# A minibinder against an OmpR/PhoB-type domain from Serratia

An arginine on an exposed β-strand is the most distinctive residue of this site, offering a partner both its backbone and its long, charged side chain. It belongs to the target, an OmpR/PhoB-type domain-containing protein from Serratia, and the binder is a 66-residue minibinder. All structures are computed rather than measured, as is every judgment of whether a swap strengthens, weakens or preserves binding.

Target sequence: MKILLIDGFTKALSCKNKKVFLTDKEFLLFEYISSRRCGDNIPVSEIISHVWCGREAAIGRLNISQLIFRLRRKLELLDNAAKITFSMLNGISFSFLEKCIVLRNPYIFSFLTILIP

Starting binder: SDNIEVIGKGPMSEAALQAARRVVHARLMARLRRARSPARRAELRQMIREFHEEMDDVLANFRAQQ

The two are predicted to dock like this:
């Protein structure tokens, strides 16, 4: 069993005695995919709209692949707490590799967005 | 999935972590109360022990970073 802390205020992930800080783009991606139902595929177009809102036309395969690669590297530093599966055809899916307890505090603007229909 | 998620509303703090600990404990206890087989009940009791041991480590690490 692992306890994963997801701190939206500092964009930090913590597991055991290990902690990593995410960039804004990495945290937007991680928060979005880790909040979805485990194993669900998220289309690439949806990811681009969420992470690069307002700049979608400038975003290609390389940008997405590099972001996913950097996020995977940081998850490896947290003792491989989670797995990201990616292809341009099937999109992105996220899963925890072990039984996991997730303690998160979402970014304040995300909370306000949920409250406004 | 058996994963448990707790969503806090404010900054990560010792008080928020203790509140989340109580929520997780209550959810694991609810699973234990519903479990009928001795093997499943023993597994859930072990999970509760491991959770509190891991939470002790989480809190110790959090305090050390203050």
């Amino acid at each position: 069993m692992k306890i994963l802390l997801i701190d939206g205020f500092t964009k930090a992930l913590s597991c055991k005695n290990k902690k990593v800080f995410l960039t804004d783009k990495e945290f937007l991606l991680f928060e979005y995919i880790s909040s979805r139902r485990c194993g669900d595929n998220i289309p690439v177009s949806e990811i681009i709209s969420h992470v690069w809102c307002g700049r979608e036309a400038a975003i290609g395969r390389l940008n997405i692949s590099q972001l996913i690669f950097r996020l995977r590297r940081k998850l490896e530093l947290l003792d491989n707490a989670a797995k990201i599966t990616f292809s341009m055809l099937n999109g992105i899916s996220f899963s925890f590799l072990e039984k996991c307890i997730v303690l998160r505090n979402p970014y304040i603007f995300s909370f306000l967005t949920i409250l406004i229909p | 999935s058996d994963n448990i998620e707790v969503i806090g509303k404010g900054p990560m703090s010792e008080a928020a972590l203790q509140a989340a600990r109580r929520v997780v404990h209550a959810r694991l206890m609810a699973r234990l109360r519903r479990a009928r087989s001795p093997a499943r009940r023993a597994e859930l009791r072990q999970m509760i022990r491991e959770f509190h041991e891991e939470m002790d480590d989480v809190l110790a690490n959090f305090r050390a970073q203050q």

The arginine is target R104. In the starting model, the binder's strand 1 pairs with the target backbone at C100, V102 and R104, and the loop that follows rests against target D7, F9 and N105. The binder's two helices cover a hydrophobic patch formed by target M1, I3, L5, I101 and L103. Each step below makes one swap in the binder and compares it with the working design, the best one found up to that point.

## The loop and the end of helix 2

In step 1, M12P is a predicted loss for binding. Binder M12 lies in the loop against target D7, and proline keeps that contact. Farther away, binder M55 loses touch with target L103, and binder V58 with target L5. Proline restricts the backbone, which may alter how the helices settle onto the hydrophobic patch. The starting design remains the working design.

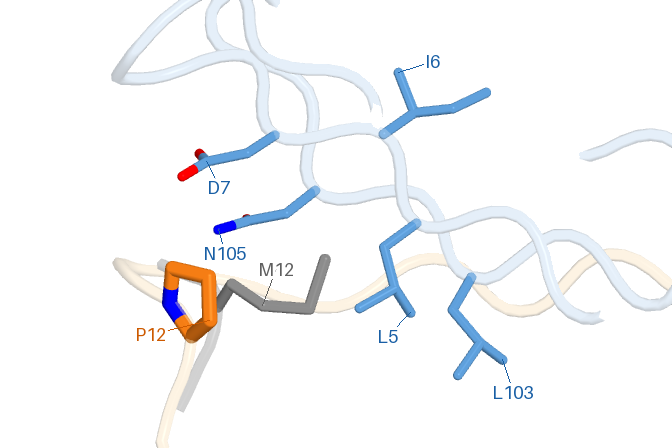
The M12P swap near target L5, D7, L103 and N105, with the old side chain in gray, the new one in orange and target residues in blue. In every panel, a dashed line is a polar contact in that particular model; the description keeps to bonds found in a majority of the models.

In step 2, the N61E variant is predicted to bind the target better. Binder N61, late in helix 2, hydrogen-bonds to the backbone of target K16 and leans on target N17. Glutamate gives up the hydrogen bond and only grazes N17, while binder I7 parts from target R104 and binder M55 from target L103. These contacts do not explain the gain, although a negative charge may suit the neighborhood of target K16 and K19. N61E is carried forward.

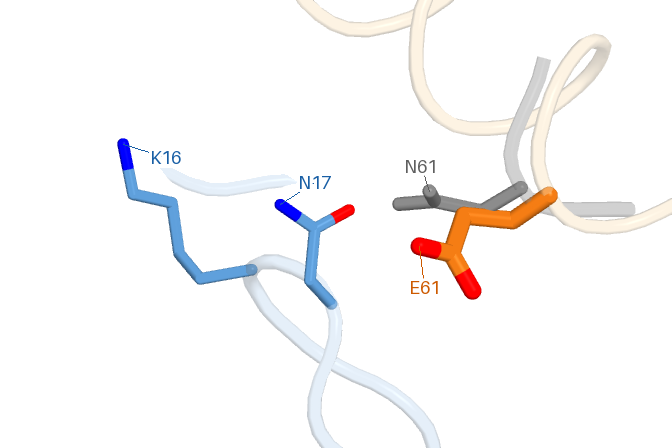
The N61E swap beside target K16 and N17.

Step 3 places M12R in the working design, where it appears unfavorable to modelled binding. Methionine here touches target D7 and N105, whereas arginine touches only N105 and forms no salt bridge with the aspartate. Binder G10 loses its hydrogen bond to N105, and binder P11 moves from target F9 to target L5. New contacts from binder I4 to target I101 and from binder I7 to target R104 evidently do not compensate. Taken with the proline result, this suggests that the loop sits best with a flexible, uncharged residue at position 12, and methionine stays.

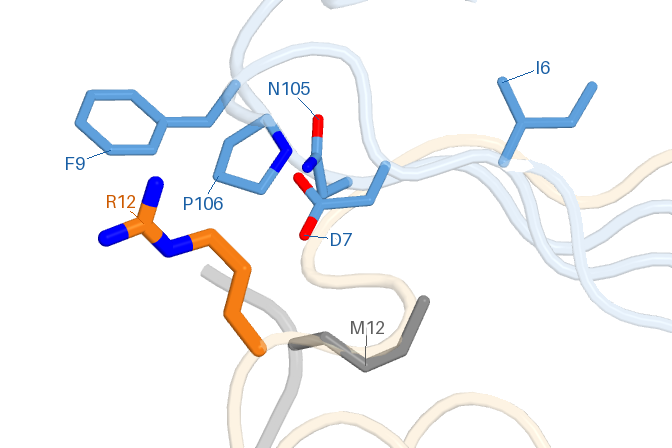
The M12R swap with target D7, F9, N105 and P106.

For the Q65E variant of step 4, predicted affinity stays about level. Near the end of helix 2, a hydrogen bond from binder Q65 to target K19 becomes a salt bridge. An exposed ion pair competes with water and may be worth little more than the bond it replaces. The swap is not adopted.

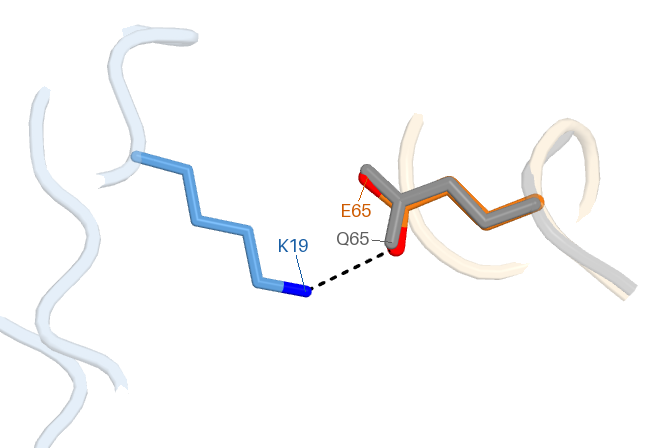
The Q65E swap opposite target K19.

## Strand 1, the loop and helix 1

Introduced in step 5, E5L produces a loss in computed binding. Binder E5 lies across target V102 and R104 and forms a salt bridge with the arginine. With leucine, that bridge is gone, the binder repositions, and its P11 leaves target F9. The leucine now pairs with the backbone of V102 and R104 and touches target L103, the role held by binder V6 in the starting model. The strand thus seems to slip by one residue, suggesting that the glutamate helps fix its register. E5 is retained.

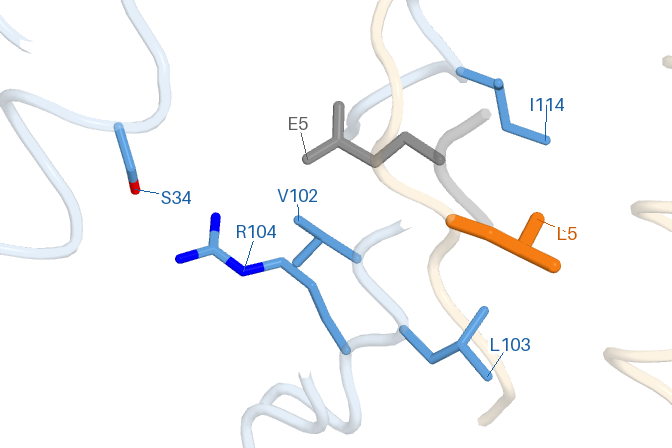
The E5L swap with target V102, L103 and R104.

In step 6, I7H is a predicted gain for binding. At the end of strand 1, isoleucine rests on target P106, whereas histidine lies against target R104. Binder M12 also moves from target N105 to R104. A flat imidazole ring can stack against an arginine side chain, so closer enclosure of R104 is a plausible source of the improvement. The working design now carries N61E + I7H.

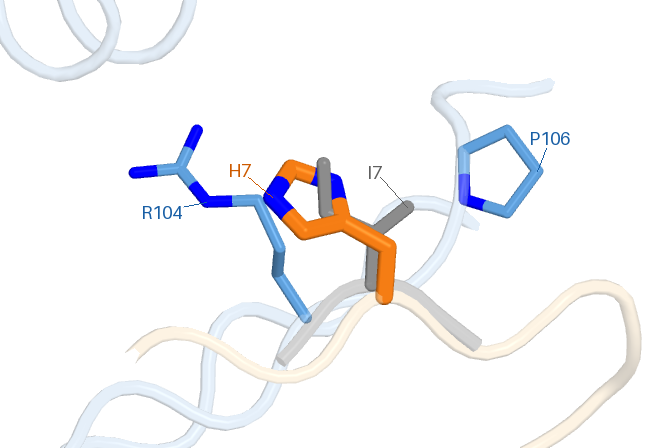
The I7H swap beside target R104 and P106.

In step 7, the P11I variant is expected to bind the target far worse. Isoleucine meets target F9 just as the loop proline does, but the neighboring binder M12 loses contact with target R104. Because a hydrophobic contact with F9 survives, proline's contribution may lie in holding the loop's shape. The swap is discarded.

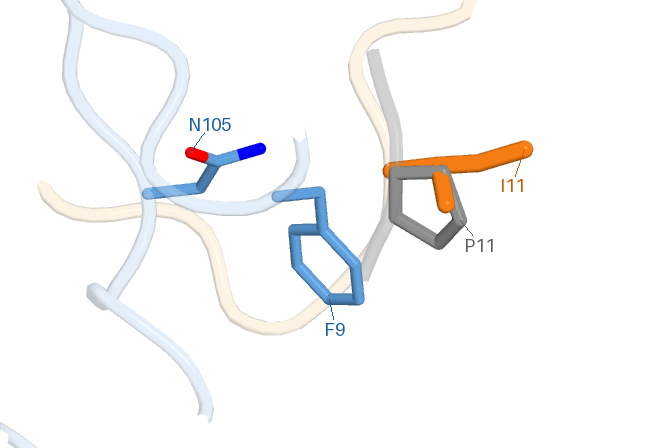
The P11I swap near target F9 and N105.

Placed in the working design in step 8, V24M proves strongly unfavorable to predicted binding. Binder V24 projects from helix 1 onto target I101, and methionine still reaches that residue, but binder M12 again separates from target R104. The contacts say little about why the penalty is so large. One possibility is that the longer side chain crowds a space suited to compact valine, which is kept.

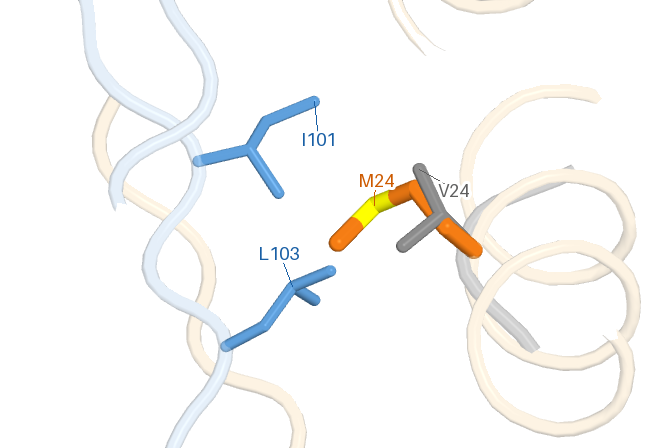
The V24M swap beside target I101 and L103.

For the G10D variant of step 9, modelled affinity falls sharply. The backbone hydrogen bond from this loop position to target N105 persists, while the contact between binder M12 and target R104 disappears. Glycine allows backbone angles that are costly for other residues, so aspartate may strain the turn without adding a useful interaction. G10 stays.

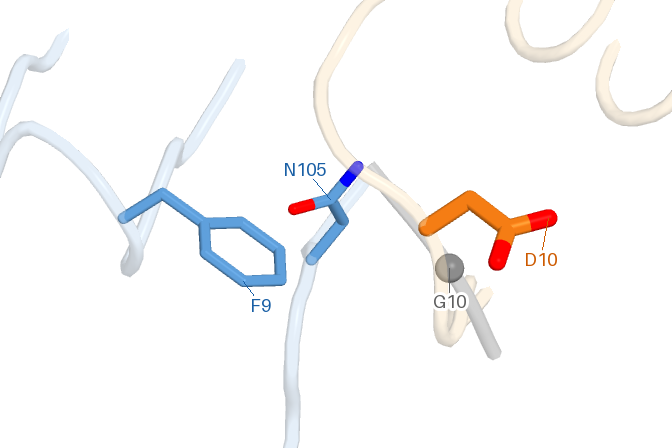
The G10D swap near target F9 and N105.

Introduced in step 10, L17M produces essentially no net change in predicted binding. In the working design, this helix 1 leucine only brushes target L5 and L103, and methionine brushes L5 alone. Binder I4 gains a backbone hydrogen bond with target C100, to no evident benefit. Such a loose fit seems to accommodate either hydrophobic side chain, and leucine is left in place.

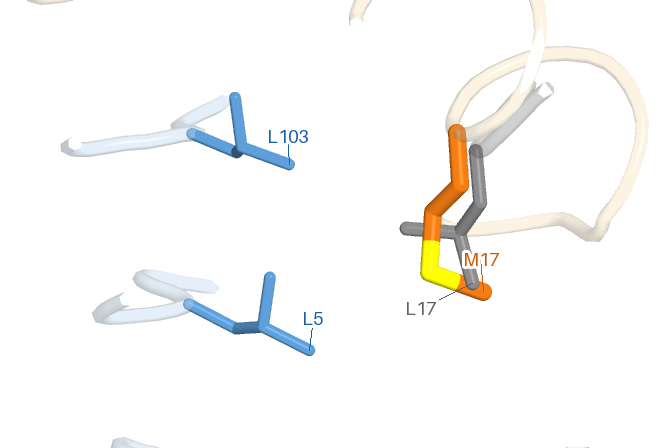
The L17M swap with target L5 and L103.

## The strand pairing and the adjoining loop

In step 11, I4M is a large predicted loss for binding. Binder I4 pairs through its backbone with target V102, but with methionine the binder moves and residue 4 lands against target I114. Binder N3 loses its hold on target C100, and binder E5 leaves V102. New contacts from binder M12 to target D7's vicinity, through a backbone hydrogen bond, and from binder L17 to target L5 do not rescue the design. Isoleucine strongly favors strand conformations, and an unbranched replacement may weaken the pairing. The swap is dropped.

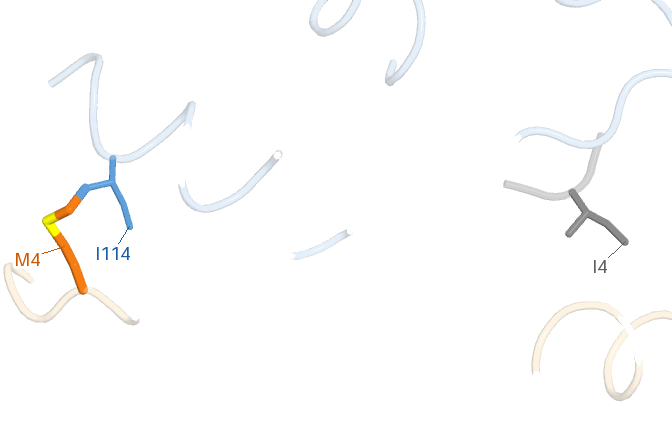
The I4M swap near target I114, with the old binder laid onto the new pose.

In step 12, the G8R variant is computed to bind the target much worse. Binder G8, where the strand gives way to the loop, makes a backbone hydrogen bond with target R104, and arginine preserves it. However, binder P11 comes off target F9, and binder M12 slides from R104 to target N105, even as binder I4 gains a backbone bond with target C100. A bulky, positive side chain this close to R104 probably disturbs the loop. Glycine is retained.

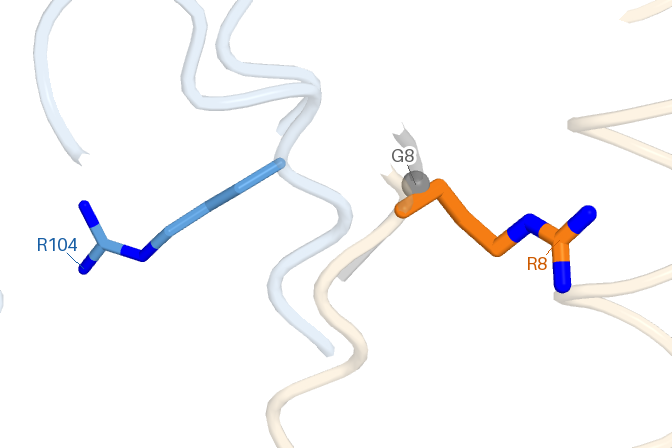
The G8R swap beside target R104.

Step 13 places I4T in the working design, and it appears highly unfavorable to predicted binding. The strand leaves target C100 and V102 for the target's C-terminal segment. There the threonine pairs with target I114, binder D2 with target I116 and binder V6 with target L112, while binder E5 rests on target F111. Threonine is β-branched but polar, and methionine is hydrophobic but unbranched. Since both displace the binder, position 4 seems to need both properties, and isoleucine stays.

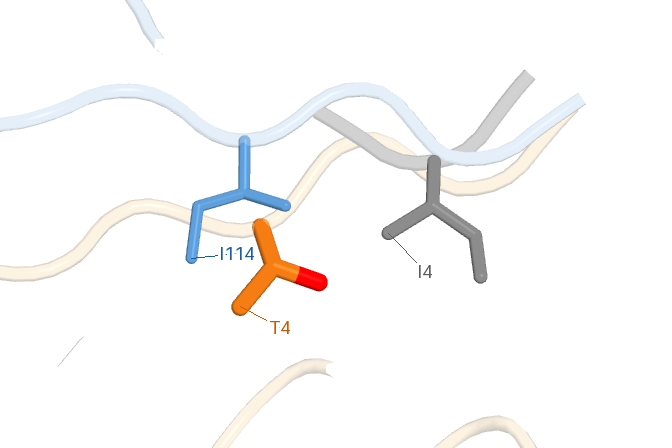
The I4T swap near target I114, with the old binder laid onto the new pose.

For the P11F variant of step 14, expected affinity drops steeply. Phenylalanine keeps the contact with target F9, yet binder M12 loses target R104, as it does with isoleucine at position 11. Neither an aromatic nor an aliphatic replacement matches proline, which supports the inference that its backbone constraint matters more than added hydrophobic surface. The working design is unchanged.

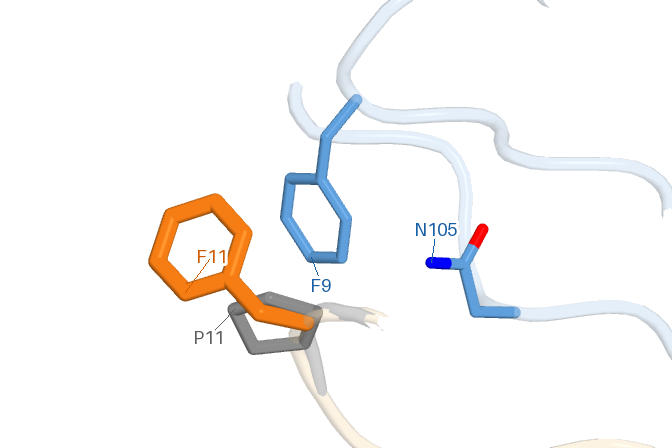
The P11F swap near target F9 and N105.

## The hydrophobic face of helix 2, and the loop

Introduced in step 15, M55A leaves computed binding about where it was. Binder M55 rests on target I3, which alanine scarcely reaches, and binder I4 picks up a contact with target I101. The methionine's bulk therefore seems dispensable in this design. With no clear gain, the swap is not taken forward.

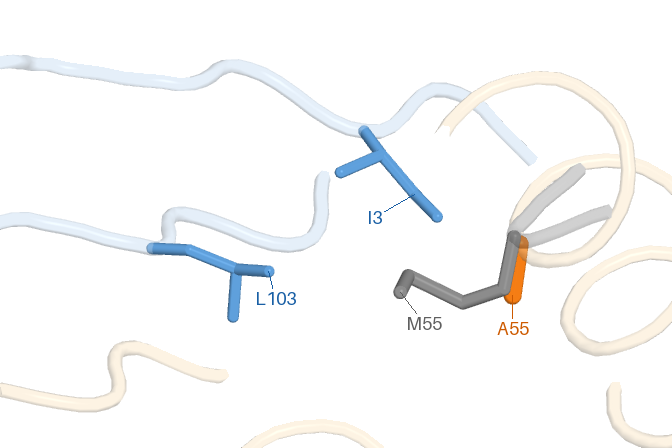
The M55A swap opposite target I3 and L103.

In step 16, F51A is a predicted gain for binding. Binder F51 lies against target I3 and I101, and alanine makes only slight contact with them. Elsewhere, binder N3 gains hydrogen bonds to the backbone of target L97 and K99, and binder I4 pairs with target C100. Removing the large ring may let the start of the strand seat more closely, outweighing the lost hydrophobic contact. The working design becomes N61E + I7H + F51A.

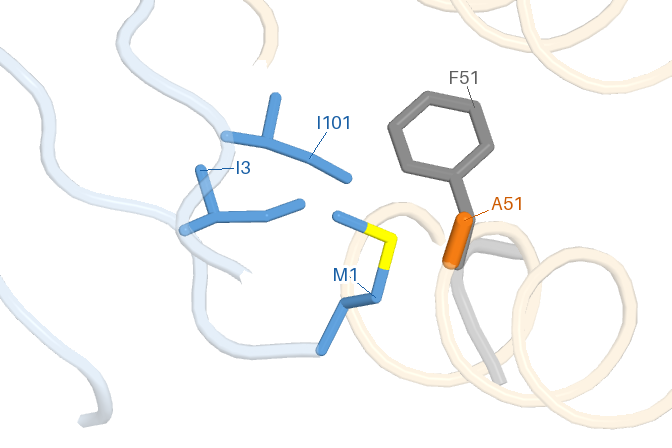
The F51A swap with target M1, I3 and I101.

Step 17 tries M12P in this newer background, and the variant is predicted to bind far worse. Methionine now spans target D7 and R104, whereas proline reaches only D7. Binder N3 loses its bonds to target L97 and K99, and binder V58 leaves target L5. The penalty is greater than in step 1, perhaps because proline now also undoes contacts acquired since then. M12 is kept.

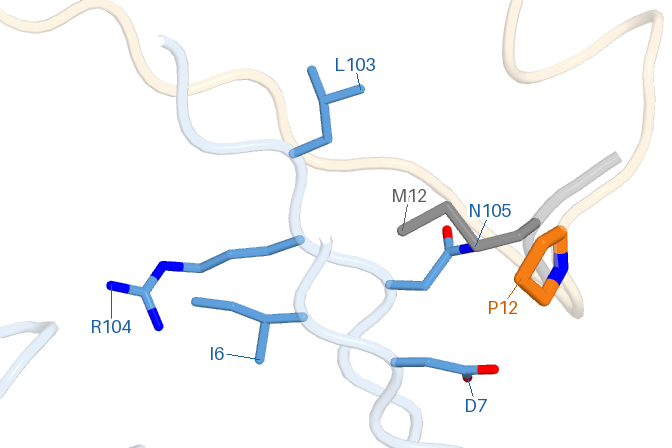
The M12P swap near target D7, L103, R104 and N105.

Placed in the working design in step 18, M55R is strongly unfavorable to modelled binding. Binder M55 now touches both target I3 and L103, but the arginine variant yields no reliable arrangement of the complex, so its contacts cannot be interpreted. Alanine was tolerated here, albeit before F51A, which suggests that the difficulty is a long, charged side chain facing a hydrophobic patch. The swap is discarded.

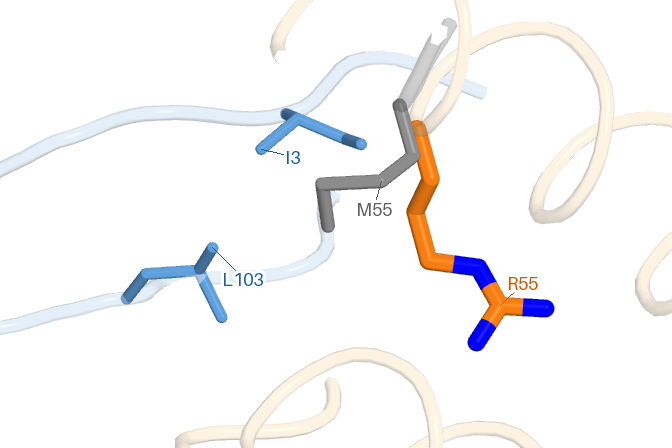
The M55R swap opposite target I3 and L103.

## The complete interface

The best design overall is N61E + I7H + F51A. It is predicted to bind far better than the starting design, and its interface is modelled with confidence.

Final binder: SDNIEVHGKGPMSEAALQAARRVVHARLMARLRRARSPARRAELRQMIREAHEEMDDVLAEFRAQQ

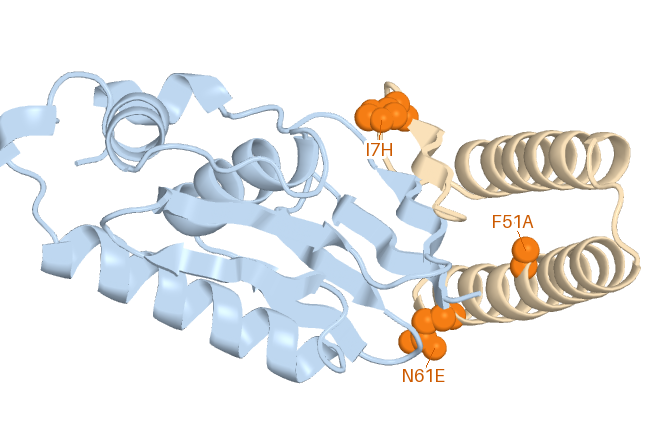
The whole final complex, with the target in pale blue, the binder in pale orange and the side chains that differ from the start as orange spheres.

The predictions favor a binder whose strand pairs in register with target C100, V102 and R104. In the binder, that means a β-branched hydrophobic residue at position 4, with V6 against target L103 and N3 bonded to the target backbone at L97, K99 and C100. Target R104 is best served by the binder's acidic E5, the ring of H7 and the flexible, uncharged M12. The loop does best with glycine at positions 8 and 10 and proline at 11.

Over the hydrophobic patch, the models prefer modest nonpolar side chains on the binder: valine at 24 and alanine at 51, with leucine or methionine accepted at 17 and methionine or alanine at 55. At the rim, glutamate is favored over asparagine at 61, while glutamine and glutamate are comparable at 65. The changes to avoid, according to these predictions, are those that shift the strand, replace the loop's glycines, proline or methionine, lengthen the side chain at 24, or point a charge into the hydrophobic patch.